Scientist: The target is a DUF3558 family protein from Actinomycetes: MIAAVVVLSGCGTGDGEETTSTTAEATTSAAEQPGNPWDLPLEQRPALFDPCAEVPIEVIEQGLGSPVSPVAAYENHLPKDLMSCGWRSENAELTILTTWKSREDYQADRSFDVSSTHEELNGRVGMRLLDAIGNPDETCLQLFFTERGTAWIQFHITDLYLEFEGQRRSNACEVMEQVSQPIMEHLPKGDFQ

The starting design is a 63-residue minibinder: DMEKIIEKFFRKFPYLINMFFILIDLAKGNPDYSDKILEEFIKEFIKLYEEFLKKFKEELEKQ

The predicted pose of the binder on its target:
């Protein structure tokens, strides 16, 4: 005949919530990261990396091993939506573009097959795609999810027989490490997503 | 060689179409860019076709 009385003490949701107290502004040495831009709303994110402005044409010529000219059709300058630049040599094209599209957005794009969700390229991990529509041997595509957007590096061998630098290749990805190596230091930092 | 001229054109053409659709898809949320992308790709298609016709006609004259 005993009622066990349970002490109720869970009241008081801390109302009063617009407490804005931020506190830790103690910067210890290397903690100068501003935060993850992917956590911001799109309109608050930094401008996308601009490959036309930030990757010298000589770097592209070094990667492709031959003279190049810009491809006007591949050039776009929308700082919040799409920045892109393309270059063409005798037997190849290289395109660099950036967007704020996520890893999930690119994985859902039916224009591509995901070859690897974790692929190293010149010591940097990204996502490797192949063209799902055209000939997958002609194009190699690597994505890096950076602090200034998702950087897209696309290499395309335009020769009918996949000849590049005097050698017939089995596929474009065979030489992607070599082609992209001088470009890597010009890409924005970060490995998000 | 006529066969090489034809093959070169028909291999480059599909790639250019694929690049067009990639860029249009990536920019589709911005109407200011759709017309520009289309215009630049039309110019590129015309250039490719004119180069093909020139080489094709030259090869016919040799035969």
């Amino acid at each position: 005949m005993i009622a066990a009385v349970v002490v109720l003490s869970g009241c008081g949701t801390g109302d009063g919530e617009e407490t804005t107290s931020t506190t830790a502004e103690a910067t210890t040495s290397a903690a100068e990261q501003p935060g993850n831009p992917w956590d911001l709303p799109l309109e608050q994110r930094p401008a996308l990396f601009d490959p036309c402005a930030e990757v010298p044409i000589e770097v592209i010529e070094q990667g492709l091993g031959s003279p190049v000219s810009p491809v006007a059709a591949y050039e776009n300058h929308l700082p919040k939506d799409l920045m892109s630049c393309g270059w063409r040599s005798e037997n190849a094209e290289l395109t660099i573009l950036t967007t704020w599209k996520s890893r999930e957005d690119y994985q859902a794009d039916r224009s591509f097959d995901v070859s690897s969700t974790h692929e190293e390229l010149n010591g940097r991990v990204g996502m490797r795609l192949l063209d799902a529509i055209g000939n997958p041997d002609e194009t190699c595509l690597q994505l890096f999810f950076t602090e200034r957007g998702t950087a897209w590096i696309q290499f395309h061998i335009t020769d009918l027989y996949l000849e590049f630098e005097g050698q017939r290749r089995s596929n474009a990805c065979e030489v992607m490490e070599q082609v992209s190596q001088p470009i890597m230091e010009h890409l924005p930092k970060g490995d998000f997503q | 060689d006529m066969e090489k001229i034809i093959e070169k054109f028909f291999r480059k053409f599909p790639y250019l179409i694929n690049m067009f659709f990639i860029l249009i898809d990536l920019a589709k949320g911005n109407p200011d860019y759709s017309d520009k992308i289309l215009e630049e790709f039309i110019k590129e298609f015309i250039k490719l076709y004119e180069e093909f016709l020139k080489k094709f006609k030259e090869e016919l004259e040799k035969q």

How does it sit?

Colleague: No one has measured binding here, so every structure and outcome is a computed prediction. The binder has two helices joined by a loop. On the first, Leu16, Met19 and Leu23 lie against target Tyr74, Ile22 and Leu26 cover a largely hydrophobic strand surface, and Arg11 and Asp25 form salt bridges with target Glu138 and Lys101. The second helix runs past target Ala73 and Asn76, with its Glu44 pairing with target Arg88.

Scientist: What does K12E do, in the first helix?

Colleague: It ranks better and becomes the incumbent, the design to beat. Lys12 has no stable partner, whereas Glu12 hydrogen-bonds to target His156 and rests against Thr158. A carboxylate can accept a hydrogen bond from histidine, which probably explains the gain.

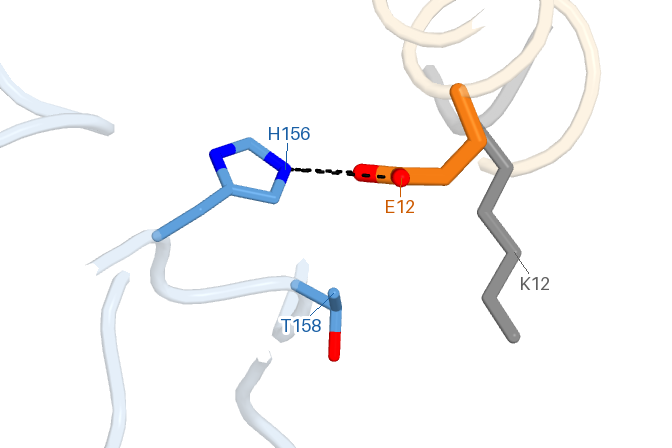
K12E beside target His156 and Thr158, with the old side chain gray, the new one orange and target residues blue. These views use one predicted model apiece and draw its polar contacts as dashes; only those that persist from model to model count as bonds in the text.

Scientist: And K4E with the loop mutation N30H?

Colleague: That mutant ranks far worse. In the incumbent, Lys4 lies against target Leu160 and Tyr161, and Asn30 hydrogen-bonds to target Asp81. The mutant has no reliable placement, so its contacts can't tell us which mutation is responsible.

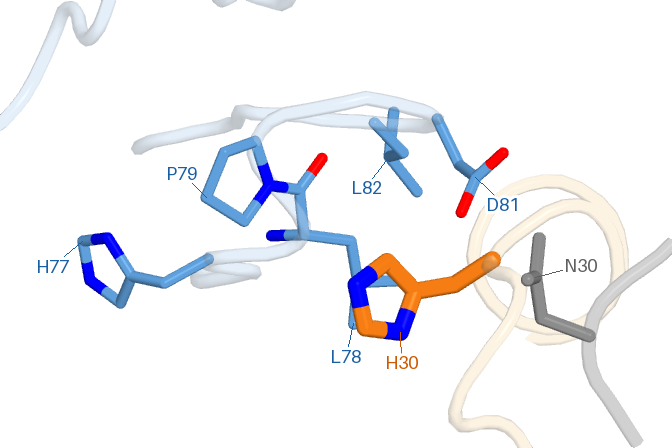
N30H overlaid on the incumbent's pose, near target Leu78, Asp81 and Leu82.

Scientist: What about M19L and L26F, both in the first helix?

Colleague: The predicted effect is negative. Leu19 touches target Tyr74 as methionine does. Phe26 keeps the leucine's contacts with target Leu82, Leu97, Thr99 and Lys101 and adds Tyr106 and Trp152, while binder Arg11 loses a hydrogen bond to the backbone of target Leu160. The ring may disturb the seating, but its effect isn't isolated.

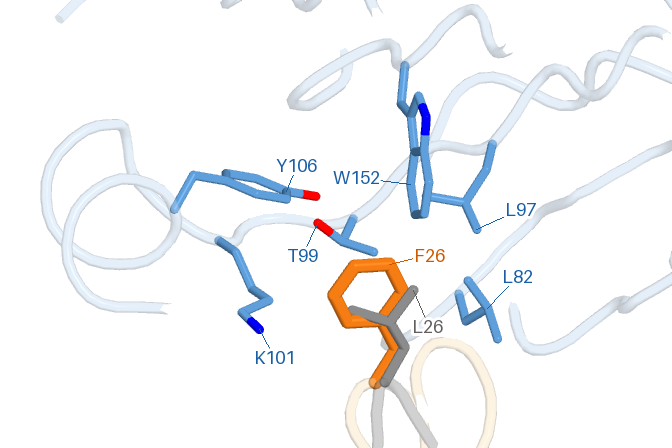
L26F among target Leu82, Leu97, Thr99, Lys101, Tyr106 and Trp152.

Scientist: How does N30Q fare alongside E40S, in the second helix?

Colleague: The pair is computed to be unfavorable. Gln30 preserves the hydrogen bond to target Asp81, and Ser40 still touches target Ala73, so the local contacts explain little. Farther away, binder Glu12 loses its hold on target His156 and Thr158, which may be the cost.

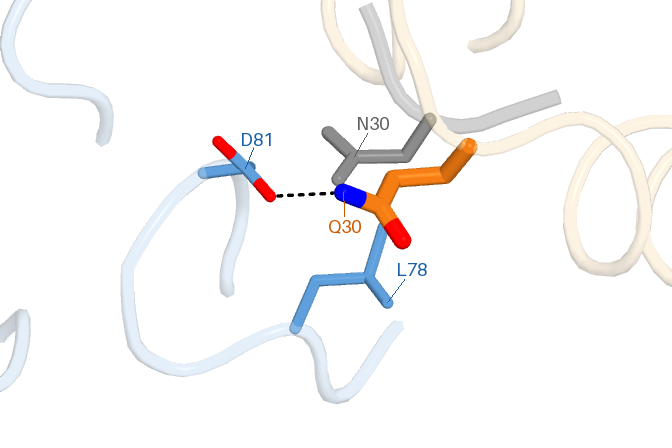
N30Q with target Leu78 and Asp81.

Scientist: Suppose the first helix takes Y15H and L23F.

Colleague: That is predicted to be helpful, and the mutant takes over as incumbent. Leu23 only grazes the target, but the larger Phe23 settles against its Tyr74, Ser84 and Leu97. His15 stays against target His156 and trades the tyrosine's hydrogen bond to Gln154 for one to Glu93. Better filling of a hydrophobic gap is a plausible reason, though either mutation could contribute.

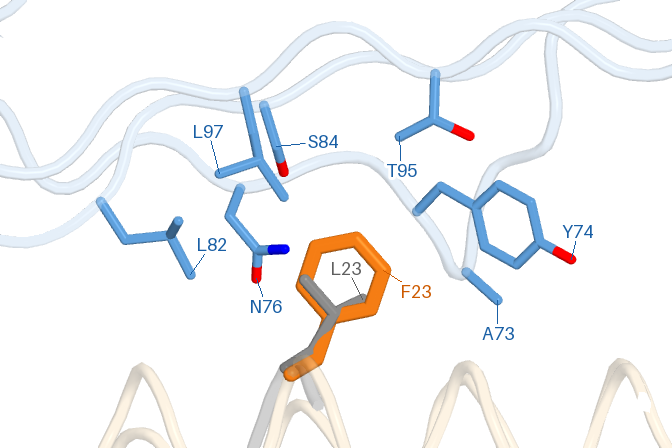
L23F with target residues including Tyr74, Ser84 and Leu97.

Scientist: What happens with R11F and N30E?

Colleague: The mutant is predicted to bind much more weakly. Phe11 still lies against the target loops, but it cannot make the arginine's salt bridge to Glu138 or its hydrogen bonds to the backbone of Asp159 and Leu160. Glu30 gains a salt bridge to target Lys101 while bringing negative charge close to Asp81. Lost polar bonds and charge repulsion are both candidates.

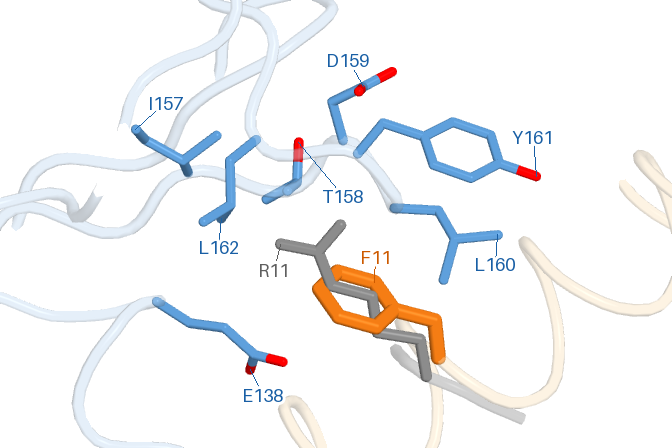
R11F near target Glu138 and the stretch from Ile157 to Leu162.

Scientist: And R11N, I22H and N30H together?

Colleague: They are computed to be favorable and carry forward in a new incumbent. Asn11 replaces the salt bridge to target Glu138 with a hydrogen bond, and as the pose shifts, binder Lys8 takes up that salt bridge. Where Ile22 touches target Trp152, His22 also reaches Leu97 and hydrogen-bonds to Tyr106. His30 rests on target Leu78 and bonds to Asp81, whereas Asn30 by now only brushes Leu78. This mutant can't divide the credit, but it shows that N30H need not be damaging.

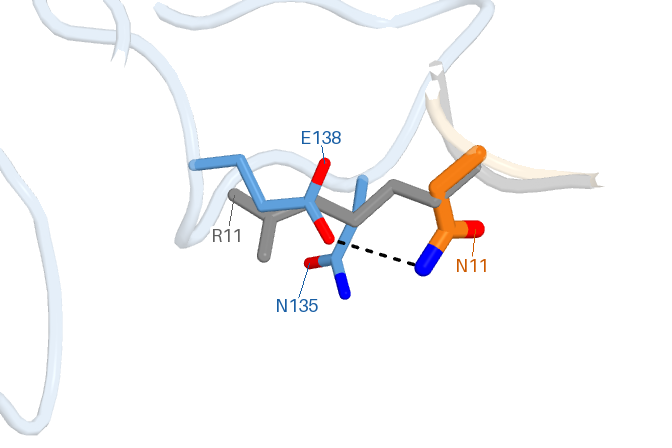
R11N near target Asn135 and Glu138, with the old binder overlaid on the new pose.

Scientist: What of E12K, with K36R in the second helix?

Colleague: It ranks worse. Arg36 gains hydrogen bonds to target Asn76 and the backbone of Glu75, but Lys12 gives up the glutamate's bond to His156 and finds no lasting partner. The pose moves, and binder Lys8 loses its salt bridge. That fits the earlier preference for Glu12, even though it sits near the like-charged target Glu138.

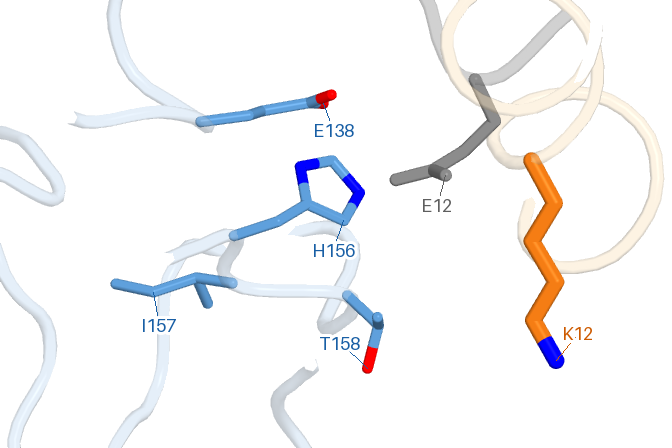
E12K with target Glu138, His156, Ile157 and Thr158.

Scientist: How about D1Y, at the N-terminus, with M19L?

Colleague: They are predicted to be harmless, ranking about level, so the incumbent stays. Aspartate and tyrosine alike only skim target Tyr161. Leu19 keeps the contact with target Tyr74 and adds Trp152. Leucine seems acceptable here, which turns suspicion toward L26F in the earlier pair, although the background differs.

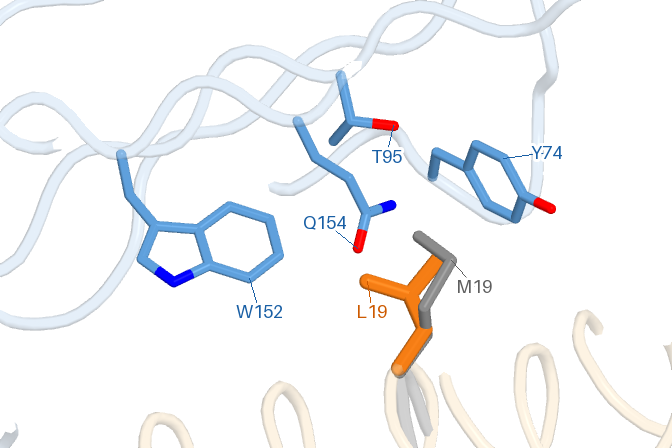
M19L among target Tyr74, Thr95, Trp152 and Gln154.

Scientist: What does H30Q do alone?

Colleague: Its predicted effect is negative. Gln30 still leans on target Leu78, but the histidine's hydrogen bond to Asp81 is gone. Glutamine makes that bond in the N30Q mutant, so the difference probably lies in how well each side chain presents its donor in this pose.

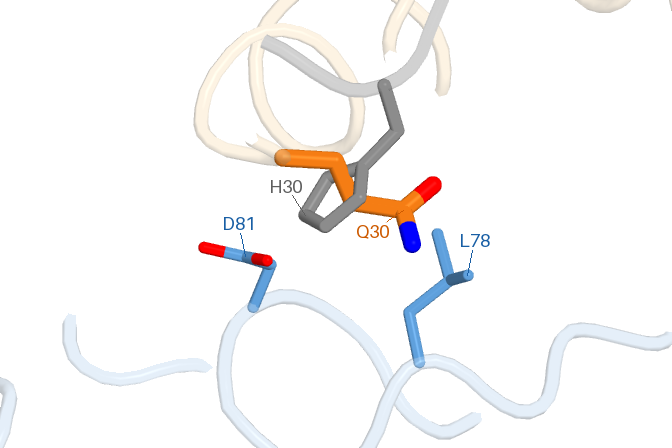
H30Q with target Leu78 and Asp81.

Scientist: And the combination of D1P, E12A and E44D?

Colleague: It ranks far worse, and no trustworthy pose emerges. Asp1 is hardly engaged, but Ala12 cannot make the side-chain bond to target His156, and the shorter Asp44 may struggle to reach target Arg88. Those are inferences from the incumbent's contacts.

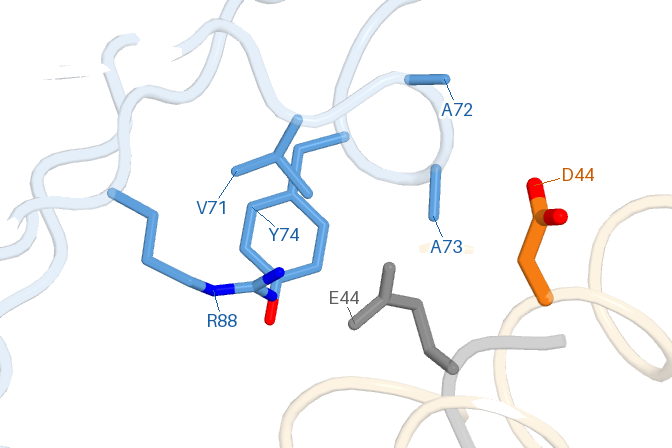
E44D overlaid on the incumbent's pose, near target Ala73 and Arg88.

Scientist: Where do H15S, H22K and I37Q lead?

Colleague: To a mutant predicted to bind far more weakly, with its position uncertain. In the incumbent, His15 bonds to target Asp131 and lies against His156, while His22 fits among Leu97, Tyr106 and Trp152. Small serine and charged, flexible lysine probably replace those rings poorly. Ile37 only grazes target Asn76, though its mutation can't be cleared.

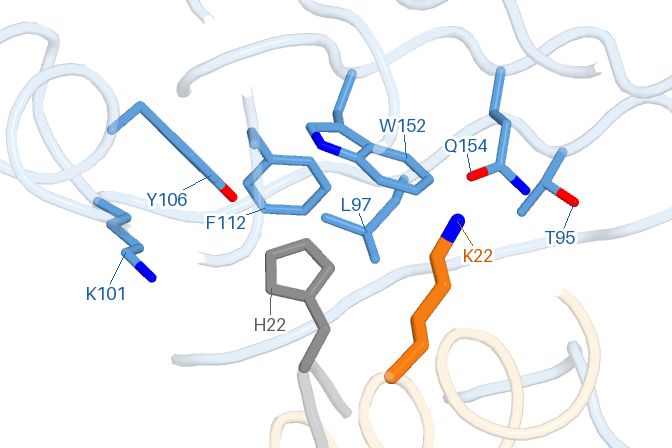
H22K overlaid on the incumbent's pose, near target Leu97, Lys101, Tyr106 and Trp152.

Scientist: What about P14Y and A27L in the first helix, plus E44L?

Colleague: The set is computed to be strongly unfavorable. Tyr14 extends the proline's contact with target Ile133 to Gly134, and Leu27 reaches target Leu82. However, Leu44 forfeits the salt bridge to target Arg88, binder His15 and Asn18 both lose their bonds to target Asp131, and Asn18 also lets go of the Ser111 backbone. The extra packing apparently doesn't repay those losses.

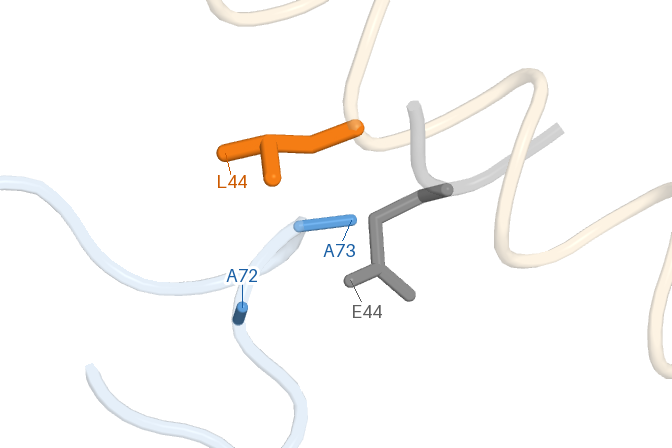
E44L near target Ala72 and Ala73, with the old binder overlaid on the new pose.

Scientist: And N18I by itself?

Colleague: It is predicted to be very harmful, leaving no dependable pose. Asn18, in the first helix, hydrogen-bonds to target Asp131 and the backbone of Ser111 while touching Ile133. Isoleucine is similar in size but has no polar group, so those bonds are likely an important anchor.

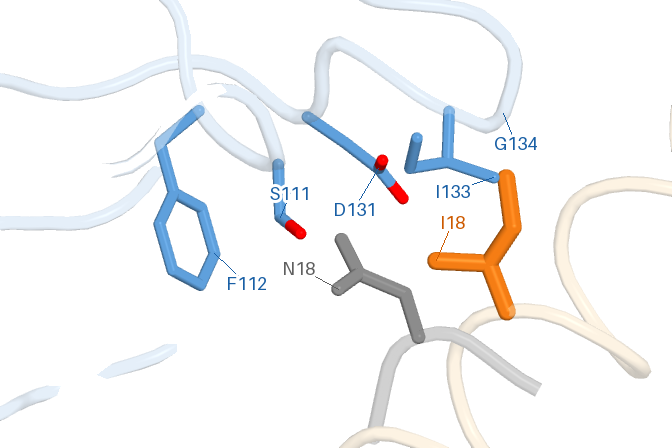
N18I overlaid on the incumbent's pose, near target Ser111, Asp131 and Ile133.

Scientist: How do I5D, K8S and H30W compare?

Colleague: Together they rank much worse. Asp5 loses the isoleucine's hydrophobic contact with target Leu160. Ser8 loses the lysine's packing, its salt bridge to target Glu138 and its bond to the Ile157 backbone. In a shifted pose, Trp30 leaves target Leu78 and Asp81 for Thr99, Trp100 and Lys101. Both ends of the first helix change their grip, so no single cause stands out.

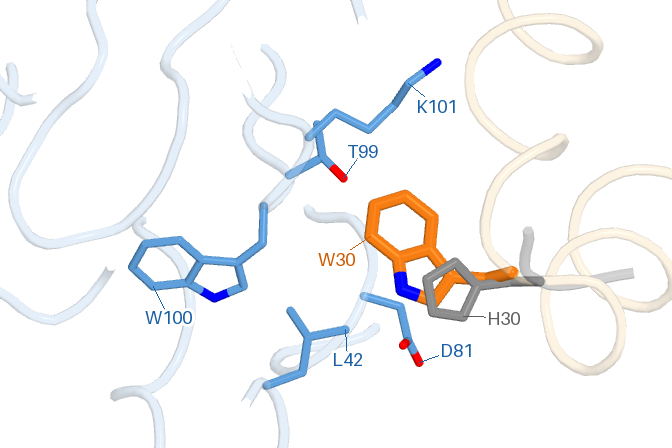
H30W with target Asp81, Thr99, Trp100 and Lys101, and the old binder overlaid on the new pose.

Scientist: What comes of M19I with E44M?

Colleague: The predicted effect is strongly negative, and the binder can't be placed with confidence. Met44 has no charge to pair with target Arg88. Ile19 branches close to the backbone and may fit against target Tyr74 less well than methionine or leucine. Either could matter.

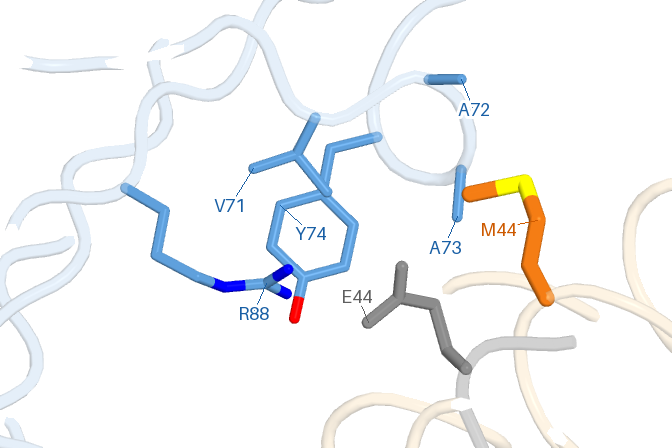
E44M overlaid on the incumbent's pose, near target Ala73 and Arg88.

Scientist: And H22I on its own?

Colleague: That reversion ranks far worse. Ile22 keeps target Trp152 but loses Leu97 and the hydrogen bond to Tyr106. The pose shifts, separating binder Ile5 from target Leu160 and binder Lys8 from target Glu138. A ring that both packs and hydrogen-bonds seems to help set the whole helix in place.

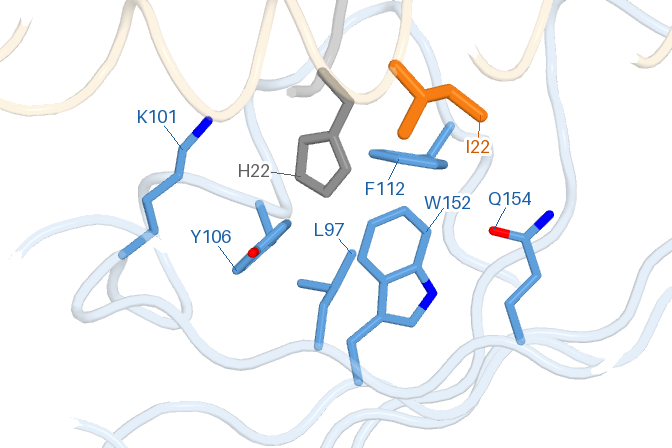
H22I among target residues including Leu97, Tyr106 and Trp152.

Scientist: Which design comes out best overall?

Colleague: The one carrying R11N, K12E, Y15H, I22H, L23F and N30H. It ranks far better than the start and has a confidently predicted interface.

Its sequence is: DMEKIIEKFFNEFPHLINMFFHFIDLAKGHPDYSDKILEEFIKEFIKLYEEFLKKFKEELEKQ

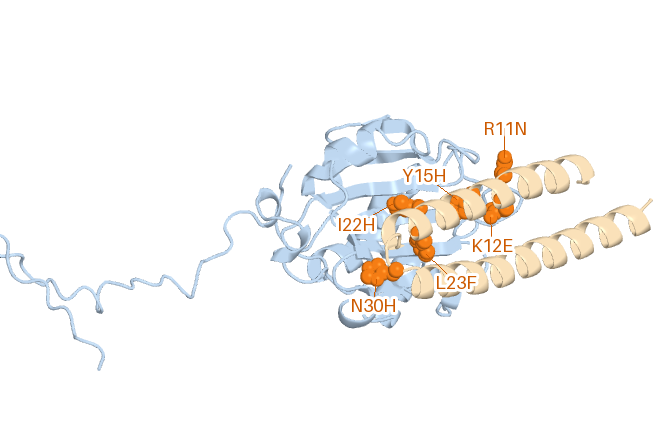
The final complex, with the target pale blue, the binder pale orange and side chains that differ from the start as orange spheres.

Scientist: So what does this target want from a binder?

Colleague: The predictions favor a helix with well-placed hydrogen bonds around a hydrophobic center. Single mutations give the clearest support: Glu12 facing target His156, Asn18 bonding to target Asp131 and Ser111, His22 against target Tyr106 and Trp152, and His30 at target Asp81.

With less direct evidence, they favor methionine or leucine at 19, Phe23 and Leu26 over the target's Tyr74 and Leu97 surface. Ile5 supplies packing against target Leu160, Lys8 and Asn11 complement target Glu138, His15 donates to target Asp131, and Glu44 pairs with target Arg88. Every mutant that changes Glu44 fares badly, though each carries other mutations too.

The predictions argue against isoleucine at 18 or 22, lysine at 12 and glutamine at 30, and more tentatively against an acid near target Asp81 or extra bulk at 26. Above all, they disfavor trading a well-placed polar bond for more hydrophobic surface.